# Mutating a minibinder against a fungal thioesterase domain

The surface this binder covers consists of an exposed β-strand, the largely hydrophobic face of a neighbouring helix, and the loops around them. It belongs to a thioesterase domain-containing protein from leotiomyceta.

Target sequence: MCGHPRIVHGGLLATLLDEGLARCCFDALPSKVAVTARLEVNYRKPTPAGTFVVLRAETQRVEGRKAWVAGRIETLVDETKGEKPVVLVEANGLFISPKAGFSALLSKFT

Starting binder, 66 residues: QLKESLGLGKDSTYHHYILAYIINGKLYALMFIKHYYSPKPMTEKELQNDPDFKKAKKELEKIISQ

In silico complex, binder last:
Amino acid sequence: MCGHPRIVHGGLLATLLDEGLARCCFDALPSKVAVTARLEVNYRKPTPAGTFVVLRAETQRVEGRKAWVAGRIETLVDETKGEKPVVLVEANGLFISPKAGFSALLSKFT
Amino acid sequence: QLKESLGLGKDSTYHHYILAYIINGKLYALMFIKHYYSPKPMTEKELQNDPDFKKAKKELEKIISQ
């Protein structure tokens, strides 16, 4: 039997980025939930399995029910020692909070 | 407000652990992703007591506090 793949599959990375970027902006949105309207993922370097990595995200802009969020997956380093993380994956997302009545309806199906 | 949550998940190929902190429109998540070849996945208690996890968590907390 072959060994483990050492590289994390891009689909899982996209799923984690989608979830992370969305969660990053929920508190800034009217209904505290959002759906993904757009997600752009740029794979810069392979993400190794079996090691610790960091997903960072930041809400860039909020307008009404929309939030634009930027994020990335990077290596874990000690920045207090002047080490710089290596960017592995970058992402940008647009998230839209449903209208309040629609949010209440959606919560019944989750 | 800083929120800490621990997520555990798996699919047909990967077992992953996520510890996330959210504050003021920023998110930081420590992730450990490994292939699902182990007969027994690591429990939450085993992960929280793992020395490598503890070290990684402290490094993330330094980053957040900058």

Every structure and effect on binding described here is computed by a predictive model, not measured.

The binder's third strand pairs with the target's strand, with backbone hydrogen bonds running from target Gly50 through Val53, Leu55 and Ala57 to Thr59. The binder's second helix lies over target Phe52, Val54 and the loop around Asp78. Mutations always refer to the binder, and each mutant is made from and compared with the current lead, initially the starting design.

## Met31 to Ile, Phe32 to Lys

Met31 packs against target Leu16, Val53, Leu55 and Ile73, while Phe32 covers target Gly50, Thr51 and Phe52. Predicted binding is essentially unchanged, and neither mutation is kept. Ile31 gives up Ile73, and Lys32 retains the ring's partners, perhaps through its long aliphatic stem. Binder Tyr17 gains hydrogen bonds to the target as Tyr14 loses its own.

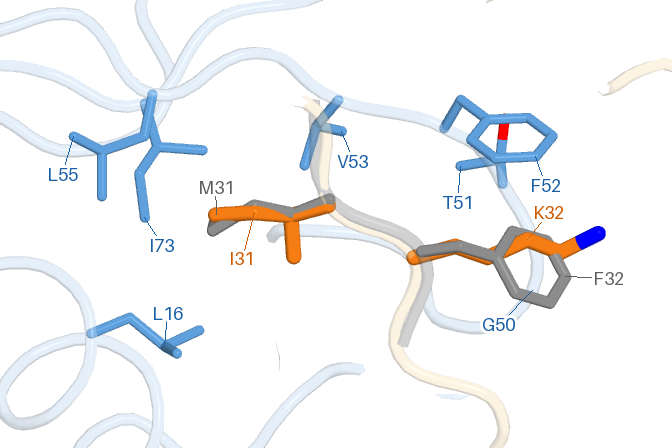
Met31 to Ile and Phe32 to Lys near target Leu16, Phe52, Val53 and Leu55, with old side chains in gray, new ones in orange and target residues in blue. In every panel, a dashed line is a polar contact in that particular model; the text counts only contacts that most of the models share.

## Asp11 to Asn, Glu59 to Ser

Asp11 grazes target Leu12. Glu59 rests on target Leu76 and close to the like-charged Asp78. The predicted effect is neutral, so the lead stands. Ser59 touches only Leu76, and binder Lys62 loses its salt bridge to Asp78, which may offset any relief from repulsion.

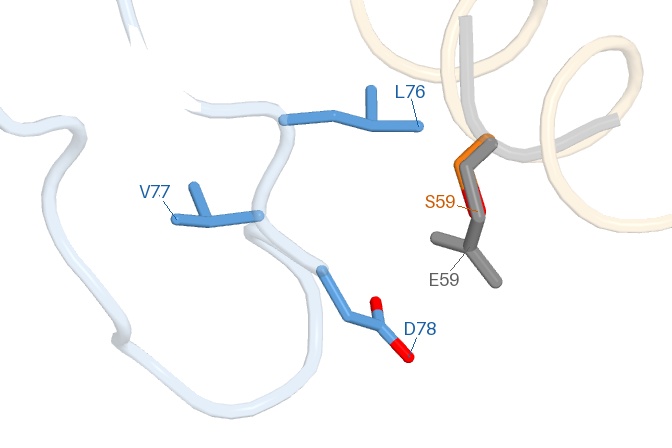
Glu59 to Ser beside target Leu76, Val77 and Asp78.

## Gly25 to Leu, Tyr37 to Ser, Glu59 to Tyr

Gly25 makes a backbone hydrogen bond with target Thr59, Tyr37 has no steady contact, and Glu59 meets target Leu76 and Asp78. The modelled interface deteriorates, and the mutant is dropped. The binder adopts another pose, with Leu25 on target His9 and neither Ser37 nor Tyr59 engaged. Glycine allows turns that leucine resists, which is one possible cause.

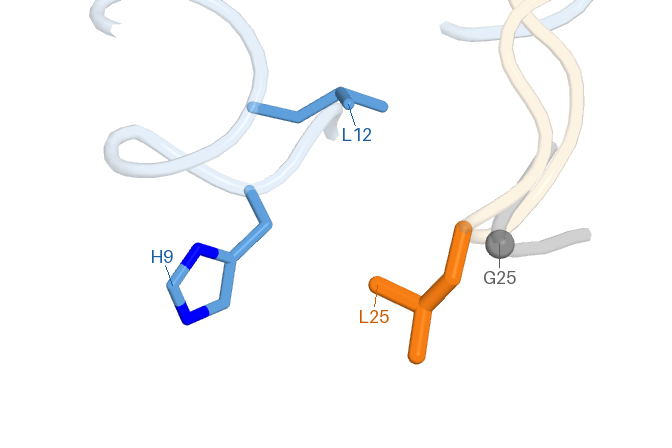
Gly25 to Leu near target His9 and Leu12, with the old binder superimposed on the new pose.

## Ser5 to Glu, His16 to Tyr, Met31 to Ile

Ser5 makes no lasting contact, His16 only brushes target Leu12 and Leu16, and Met31 sits among target Leu16, Val53, Leu55 and Ile73. Predicted binding is stronger, and this mutant becomes the current lead.

Glu5 forms a salt bridge with target Arg23, Tyr16 packs on both helix leucines, and Ile31 keeps all its predecessor's partners but Ile73. Binder Ile18, Leu27 and Ile33 also gain contacts with the helix. Better coverage of its hydrophobic face and a complementary charge plausibly both help, though no mutation is isolated.

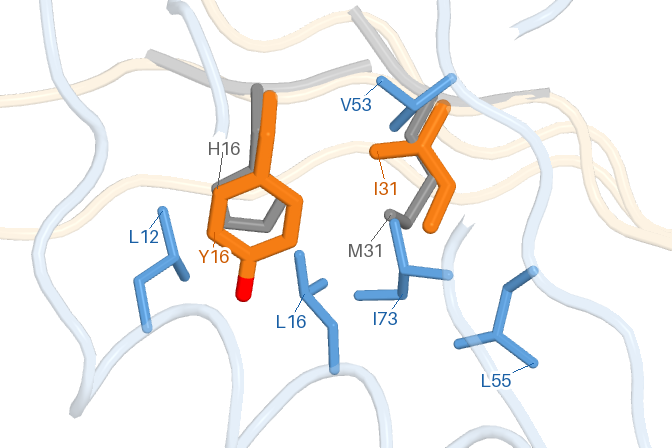
Met31 to Ile and His16 to Tyr among target Leu12, Leu16, Val53, Leu55 and Ile73.

## Leu27 to Met, His35 to Tyr, Glu59 to Leu

Leu27 packs on target Gly20, Arg23 and Cys24, His35 on target Pro5 and Arg6, and Glu59 on target Leu76 and Asp78. The modelled interface holds level, and none of the three is retained. Met27 loses Arg23, Tyr35 hydrogen-bonds to the backbone of target Ile7, and Leu59 adds target Val77. These extra contacts bring no evident net benefit.

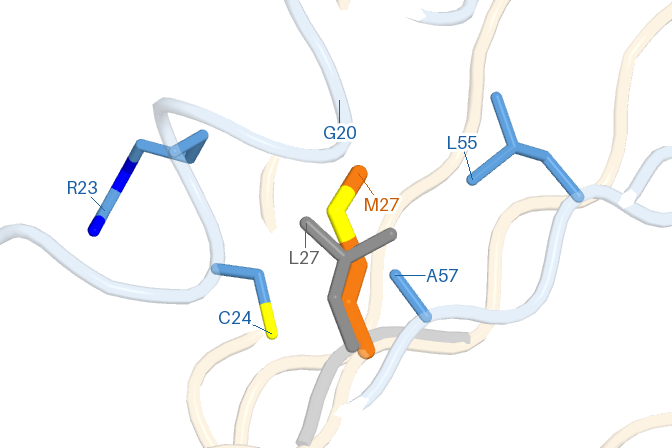
Leu27 to Met against target Gly20, Arg23 and Cys24.

## Lys3 to Glu, His35 to Asp, Glu59 to Lys

Lys3 bridges to target Asp27 but lies near the positive Arg23. His35 touches target Pro5 and Arg6, and Glu59 neighbours target Asp78. These charge changes leave predicted binding about where it was, and they are set aside. Glu3 pairs with Arg23 but now faces Asp27, trading one repulsion for another. Asp35 bridges to Arg6, whereas Lys59 touches only target Leu76 and forms no salt bridge.

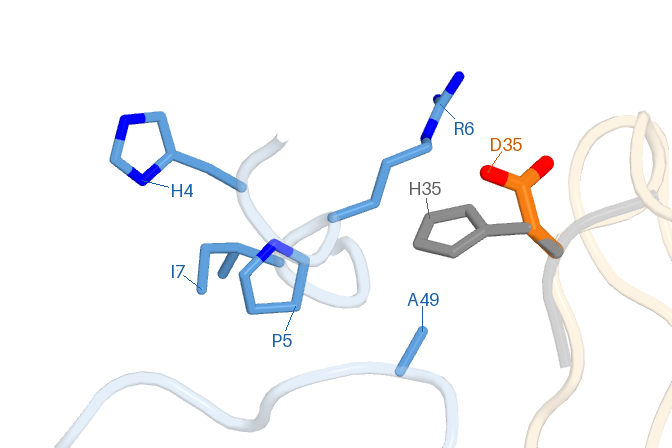
His35 to Asp near target Pro5, Arg6 and Ile7.

## Asp11 to Asn, Glu59 to Leu, Leu60 to Ile

Asp11 skims target Leu12, Glu59 contacts target Leu76 and Asp78, and Leu60 packs on target Val54. The combination is predicted to stabilize the complex and takes over as lead.

The new residues keep the same partners, and binder Tyr37 reaches target Arg6. Leu59 removes a negative charge beside Asp78, and Ile60 may fit Val54 more snugly. However, Asn11 and Leu59 each appeared in a neutral mutant, and Ile60 is untested alone, so the source of the gain is uncertain.

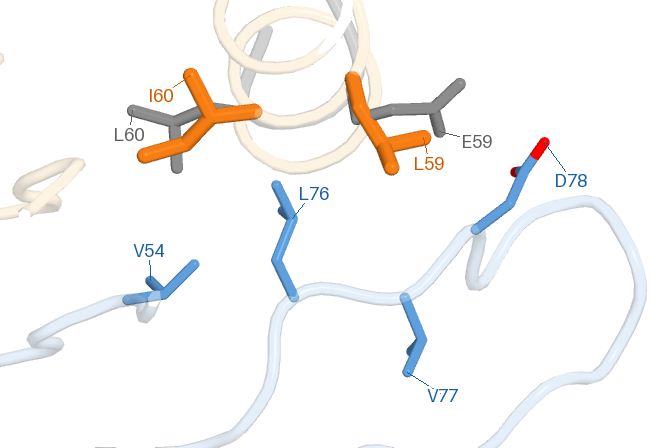
Glu59 to Leu and Leu60 to Ile facing target Val54, Leu76 and Asp78.

## Leu59 to Met, Ile60 to Ser

Leu59 lies against target Leu76 and Asp78, and Ile60 covers target Val54. The predicted effect is negative, and the lead is unchanged. Met59 adds target Val77, but Ser60 leaves Val54, and binder Lys62 and Gln66 lose their polar links to target Asp78 and Glu79. A small polar residue probably anchors this helix less well.

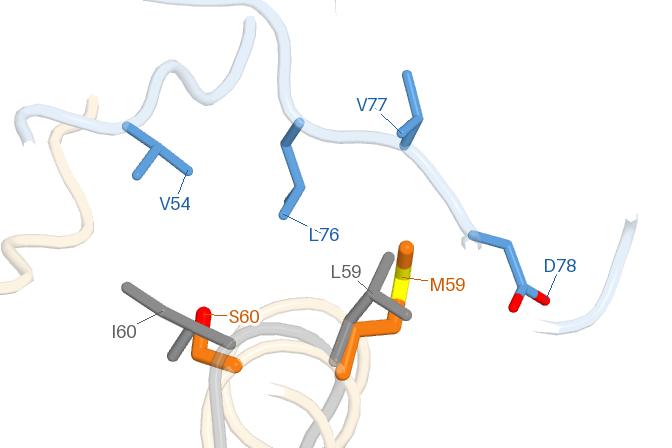
Leu59 to Met and Ile60 to Ser near target Val54, Leu76, Val77 and Asp78.

## Ile31 to Thr, Ile63 to Val

Ile31 packs on target Leu16, Val53 and Leu55, and Ile63 on target Glu79. Predicted binding is about the same, and the mutant is not adopted. Its pose is different, with neither new residue in steady contact, so the tie does not show that threonine can fill isoleucine's place in the original arrangement.

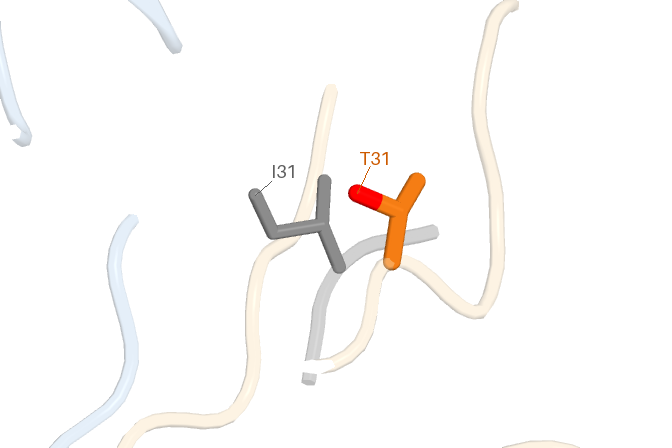
Ile31 to Thr, with the old binder overlaid on the new pose and no target residue near enough to draw.

## Tyr36 to Lys, Pro39 to Ser

Both residues sit in a binder loop with no steady hold on the target. The modelled interface improves, and both mutations are carried forward. Lys36 and Ser39 remain unengaged, while binder Tyr37 and Ile63 lose their contacts with target Arg6 and Glu79. The contacts do not explain this gain.

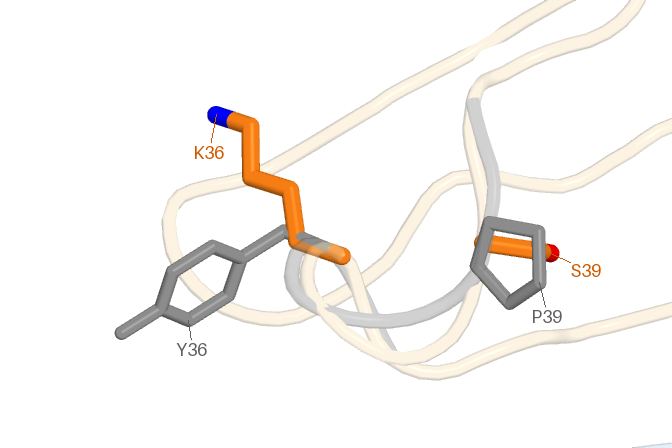
Tyr36 to Lys and Pro39 to Ser, with no target residue within drawing range.

## Phe32 to Ser, Ala56 to Phe, Leu59 to Trp

Phe32 spans target Gly50 to Phe52, Ala56 also meets Phe52, and Leu59 touches target Leu76 and Asp78. Predicted binding is much weaker, and the mutant is discarded. Ser32 keeps only Phe52, Phe56 moves to target Val54, and Trp59 to target Arg56. Binder Phe53 leaves Phe52, and Gly25 loses its bonds to target Thr59. The two large rings may displace the binder's helix while serine thins the packing nearby.

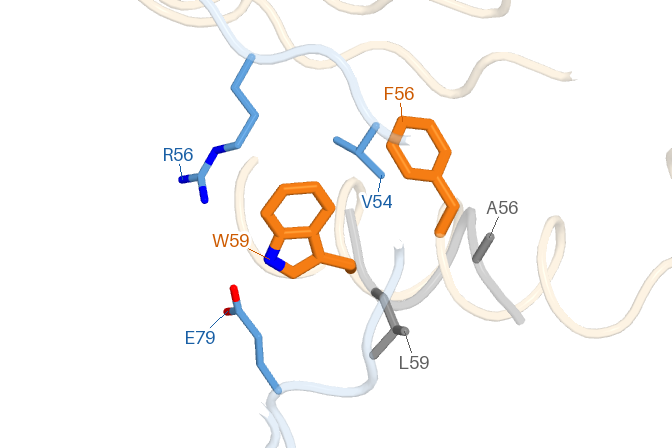
Leu59 to Trp and Ala56 to Phe near target Val54, Arg56 and Glu79, with the old binder aligned to the new pose.

## Leu30 to Phe, Ile60 to Phe

Leu30 contacts target Phe52, and Ile60 contacts target Val54. The pair is predicted to destabilize the complex severely and is not kept. Both rings retain those partners, and Phe30 adds target Leu76. Farther off, binder Lys3 and Glu5 lose their salt bridges and Gly25 its strand pairing, although Glu4 picks up target Arg23. Crowding may be disturbing how the sheet sits.

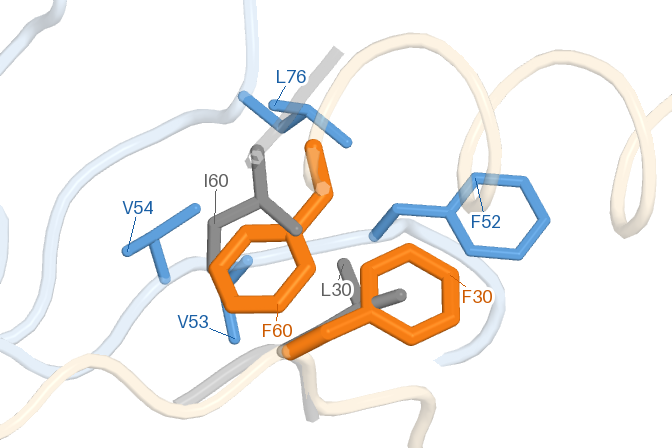
Leu30 to Phe and Ile60 to Phe against target Phe52, Val54 and Leu76.

## Ile31 to Tyr, Asp52 to Pro

Ile31 nestles among target Leu16, Val53 and Leu55, while binder Asp52 lightly touches target Phe52. The modelled interface deteriorates sharply, so the lead stays. Pro52 packs on Phe52, but the pose shifts, Tyr31 has no steady contact, and strand pairing is lost at binder positions 25 and 31. Tyrosine may be too bulky here, and proline could also disturb the binder's helix.

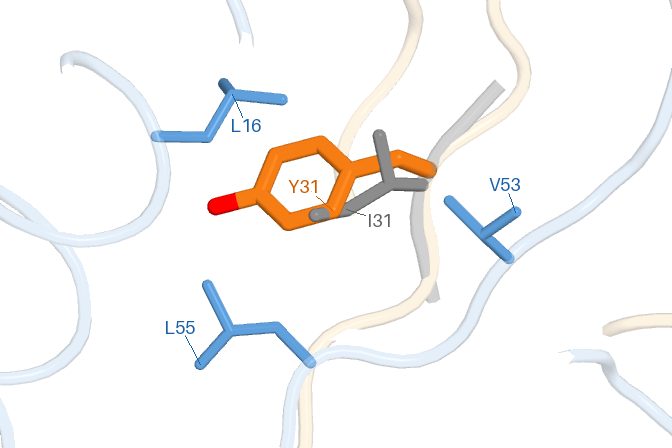
Ile31 to Tyr near target Leu16, Val53 and Leu55.

## Ile18 to Glu, Phe32 to Ser, Ile33 to Lys

Ile18 packs on target Leu16, Phe32 on target Gly50 to Phe52, and Ile33 on target Val8, Leu12 and Leu16. The predicted effect is strongly negative, and all three mutations are dropped. Glu18 leaves Leu16, and Ser32 makes only glancing contact. Lys33 keeps the backbone bond to Gly50 but turns toward target Thr51 and Phe52. Charged side chains appear poorly suited to covering the hydrophobic helix face.

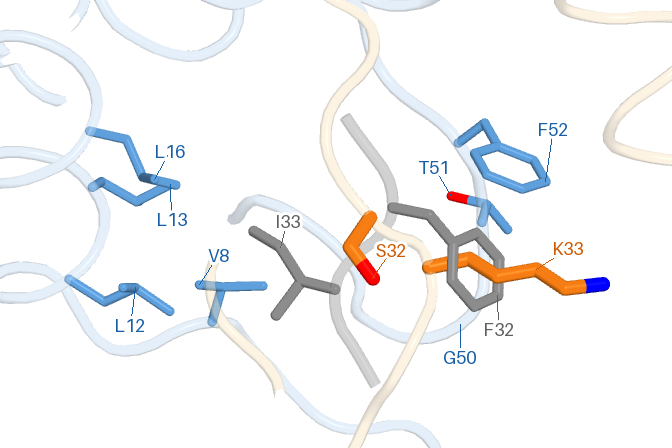
Ile33 to Lys and Phe32 to Ser around target Val8, Leu12, Leu16 and Phe52.

## Thr13 to Gly, Ile31 to Tyr, Ile33 to Val

Thr13 grazes target His9. Ile31 contacts target Leu16, Val53 and Leu55, and Ile33 contacts target Val8, Leu12 and Leu16. Far weaker predicted binding leaves the lead in place. The pose shifts, and Gly13 loses touch. Tyr31 stays paired with Val53 but no longer packs on it, while Val33 packs only on Val8. An oversized residue near an undersized one probably spoils the fit.

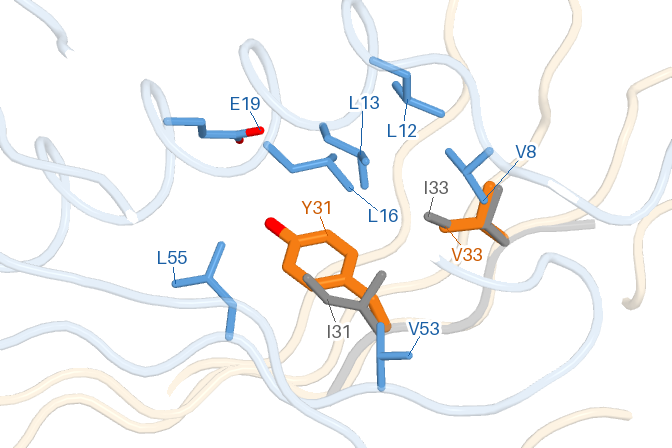
Ile31 to Tyr and Ile33 to Val among target Val8, Leu12, Leu16, Val53 and Leu55.

## Ile22 to Trp, Gly25 to Thr, Ile33 to Asn

Ile22 rests on target Arg23, Gly25 bonds to target Thr59, and Ile33 covers target Val8, Leu12 and Leu16. This set is predicted to destabilize the complex greatly and is rejected. Trp22 adds a hydrogen bond to the Arg23 backbone, and Thr25 keeps one of two bonds to Thr59. Asn33 stays paired with target Gly50 but loses all its hydrophobic partners, a likely contributor to the decline.

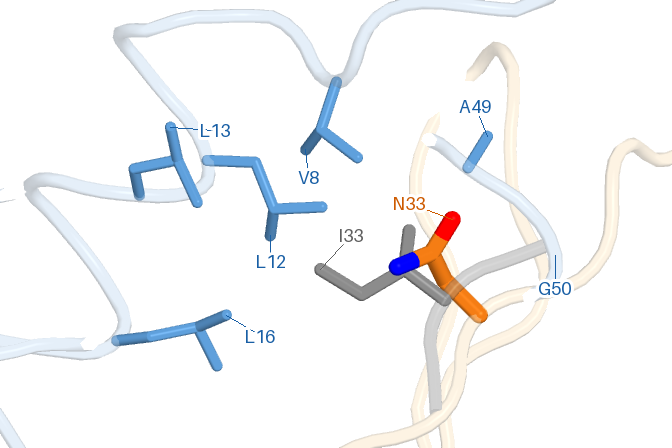
Ile33 to Asn near target Val8, Leu12, Leu16 and Gly50.

## Glu5 to Asn, Leu30 to Met

Glu5 forms a salt bridge with target Arg23, and Leu30 packs on target Phe52. Predicted binding weakens, and neither mutation is kept. Met30 still meets Phe52, but Asn5 disengages. Binder Lys3 also loses target Asp27, and Tyr14 and Gly25 each lose a hydrogen bond. This is consistent with a useful charge pair at position 5, although methionine may share the cost.

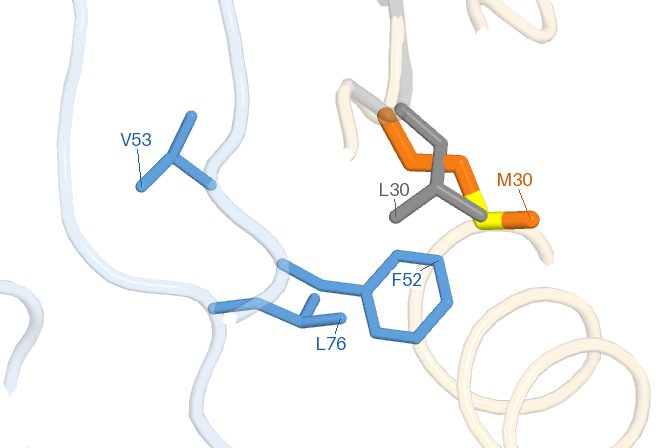
Leu30 to Met beside target Phe52, Val53 and Leu76.

## Ile23 to Lys, Leu30 to Val, Ile31 to Val

Binder Ile23 has no steady contact, Leu30 touches target Phe52, and Ile31 touches target Leu16, Val53 and Leu55. The modelled interface deteriorates substantially, and the lead is retained. Lys23 remains unengaged, and Val30 keeps Phe52. Val31 holds Val53 but reaches neither leucine, suggesting that shorter side chains leave this area underpacked.

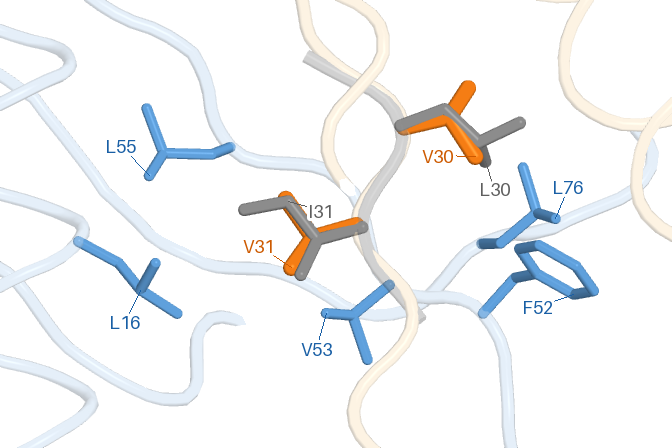
Ile31 to Val and Leu30 to Val near target Leu16, Phe52, Val53 and Leu55.

## What the target wants from a binder

The best design is the lead established by Tyr36 to Lys and Pro39 to Ser, which also carries Glu5, Asn11, Tyr16, Ile31, Leu59 and Ile60. Its predicted binding is far stronger than that of the starting design, and its interface is modelled with confidence.

Final binder: QLKEELGLGKNSTYHYYILAYIINGKLYALIFIKHKYSSKPMTEKELQNDPDFKKAKKLIEKIISQ

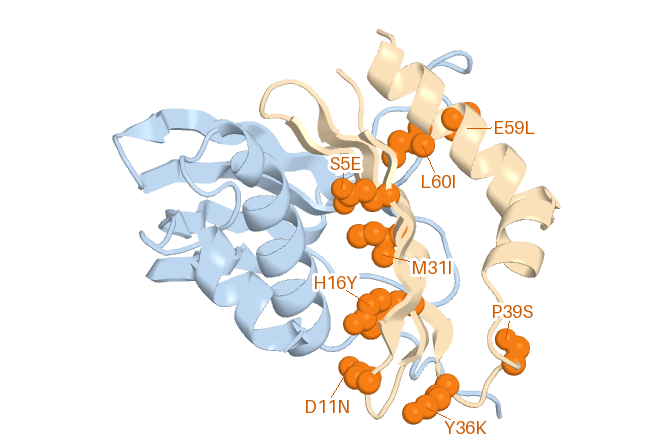
The whole final complex, with the target in pale blue, the binder in pale orange and side chains that differ from the start as orange spheres.

Because the mutations came in groups, preferences at single positions are inferences. The predictions favor a binder that extends the target's sheet through backbone bonds at binder positions 25, 27, 29, 31 and 33, with glycine in the turn at 25. They also favor hydrophobic cover for target Val8, Leu12, Leu16, Val53 and Leu55, supplied by binder Tyr14, Tyr16, Ile18, Ile31 and Ile33. Isoleucine or methionine suits position 31, whereas mutants with tyrosine or valine there fare much worse, and one with threonine ties only in another pose. Every mutant replacing Ile33 with something shorter, polar or charged also fares much worse.

Over target Phe52 and Val54, the predictions favor Leu30, a small Ala56 and a medium aliphatic residue at 60, along with a long or aromatic side chain at 32. Position 59 tolerates several kinds of residue, with leucine in the best design. At the edge, binder Glu5 and Lys3 complement target Arg23 and Asp27. The changes to avoid are large rings at binder positions 30, 31, 56, 59 and 60, serine at 32 or 60, and charges aimed at the hydrophobic part of the target's helix.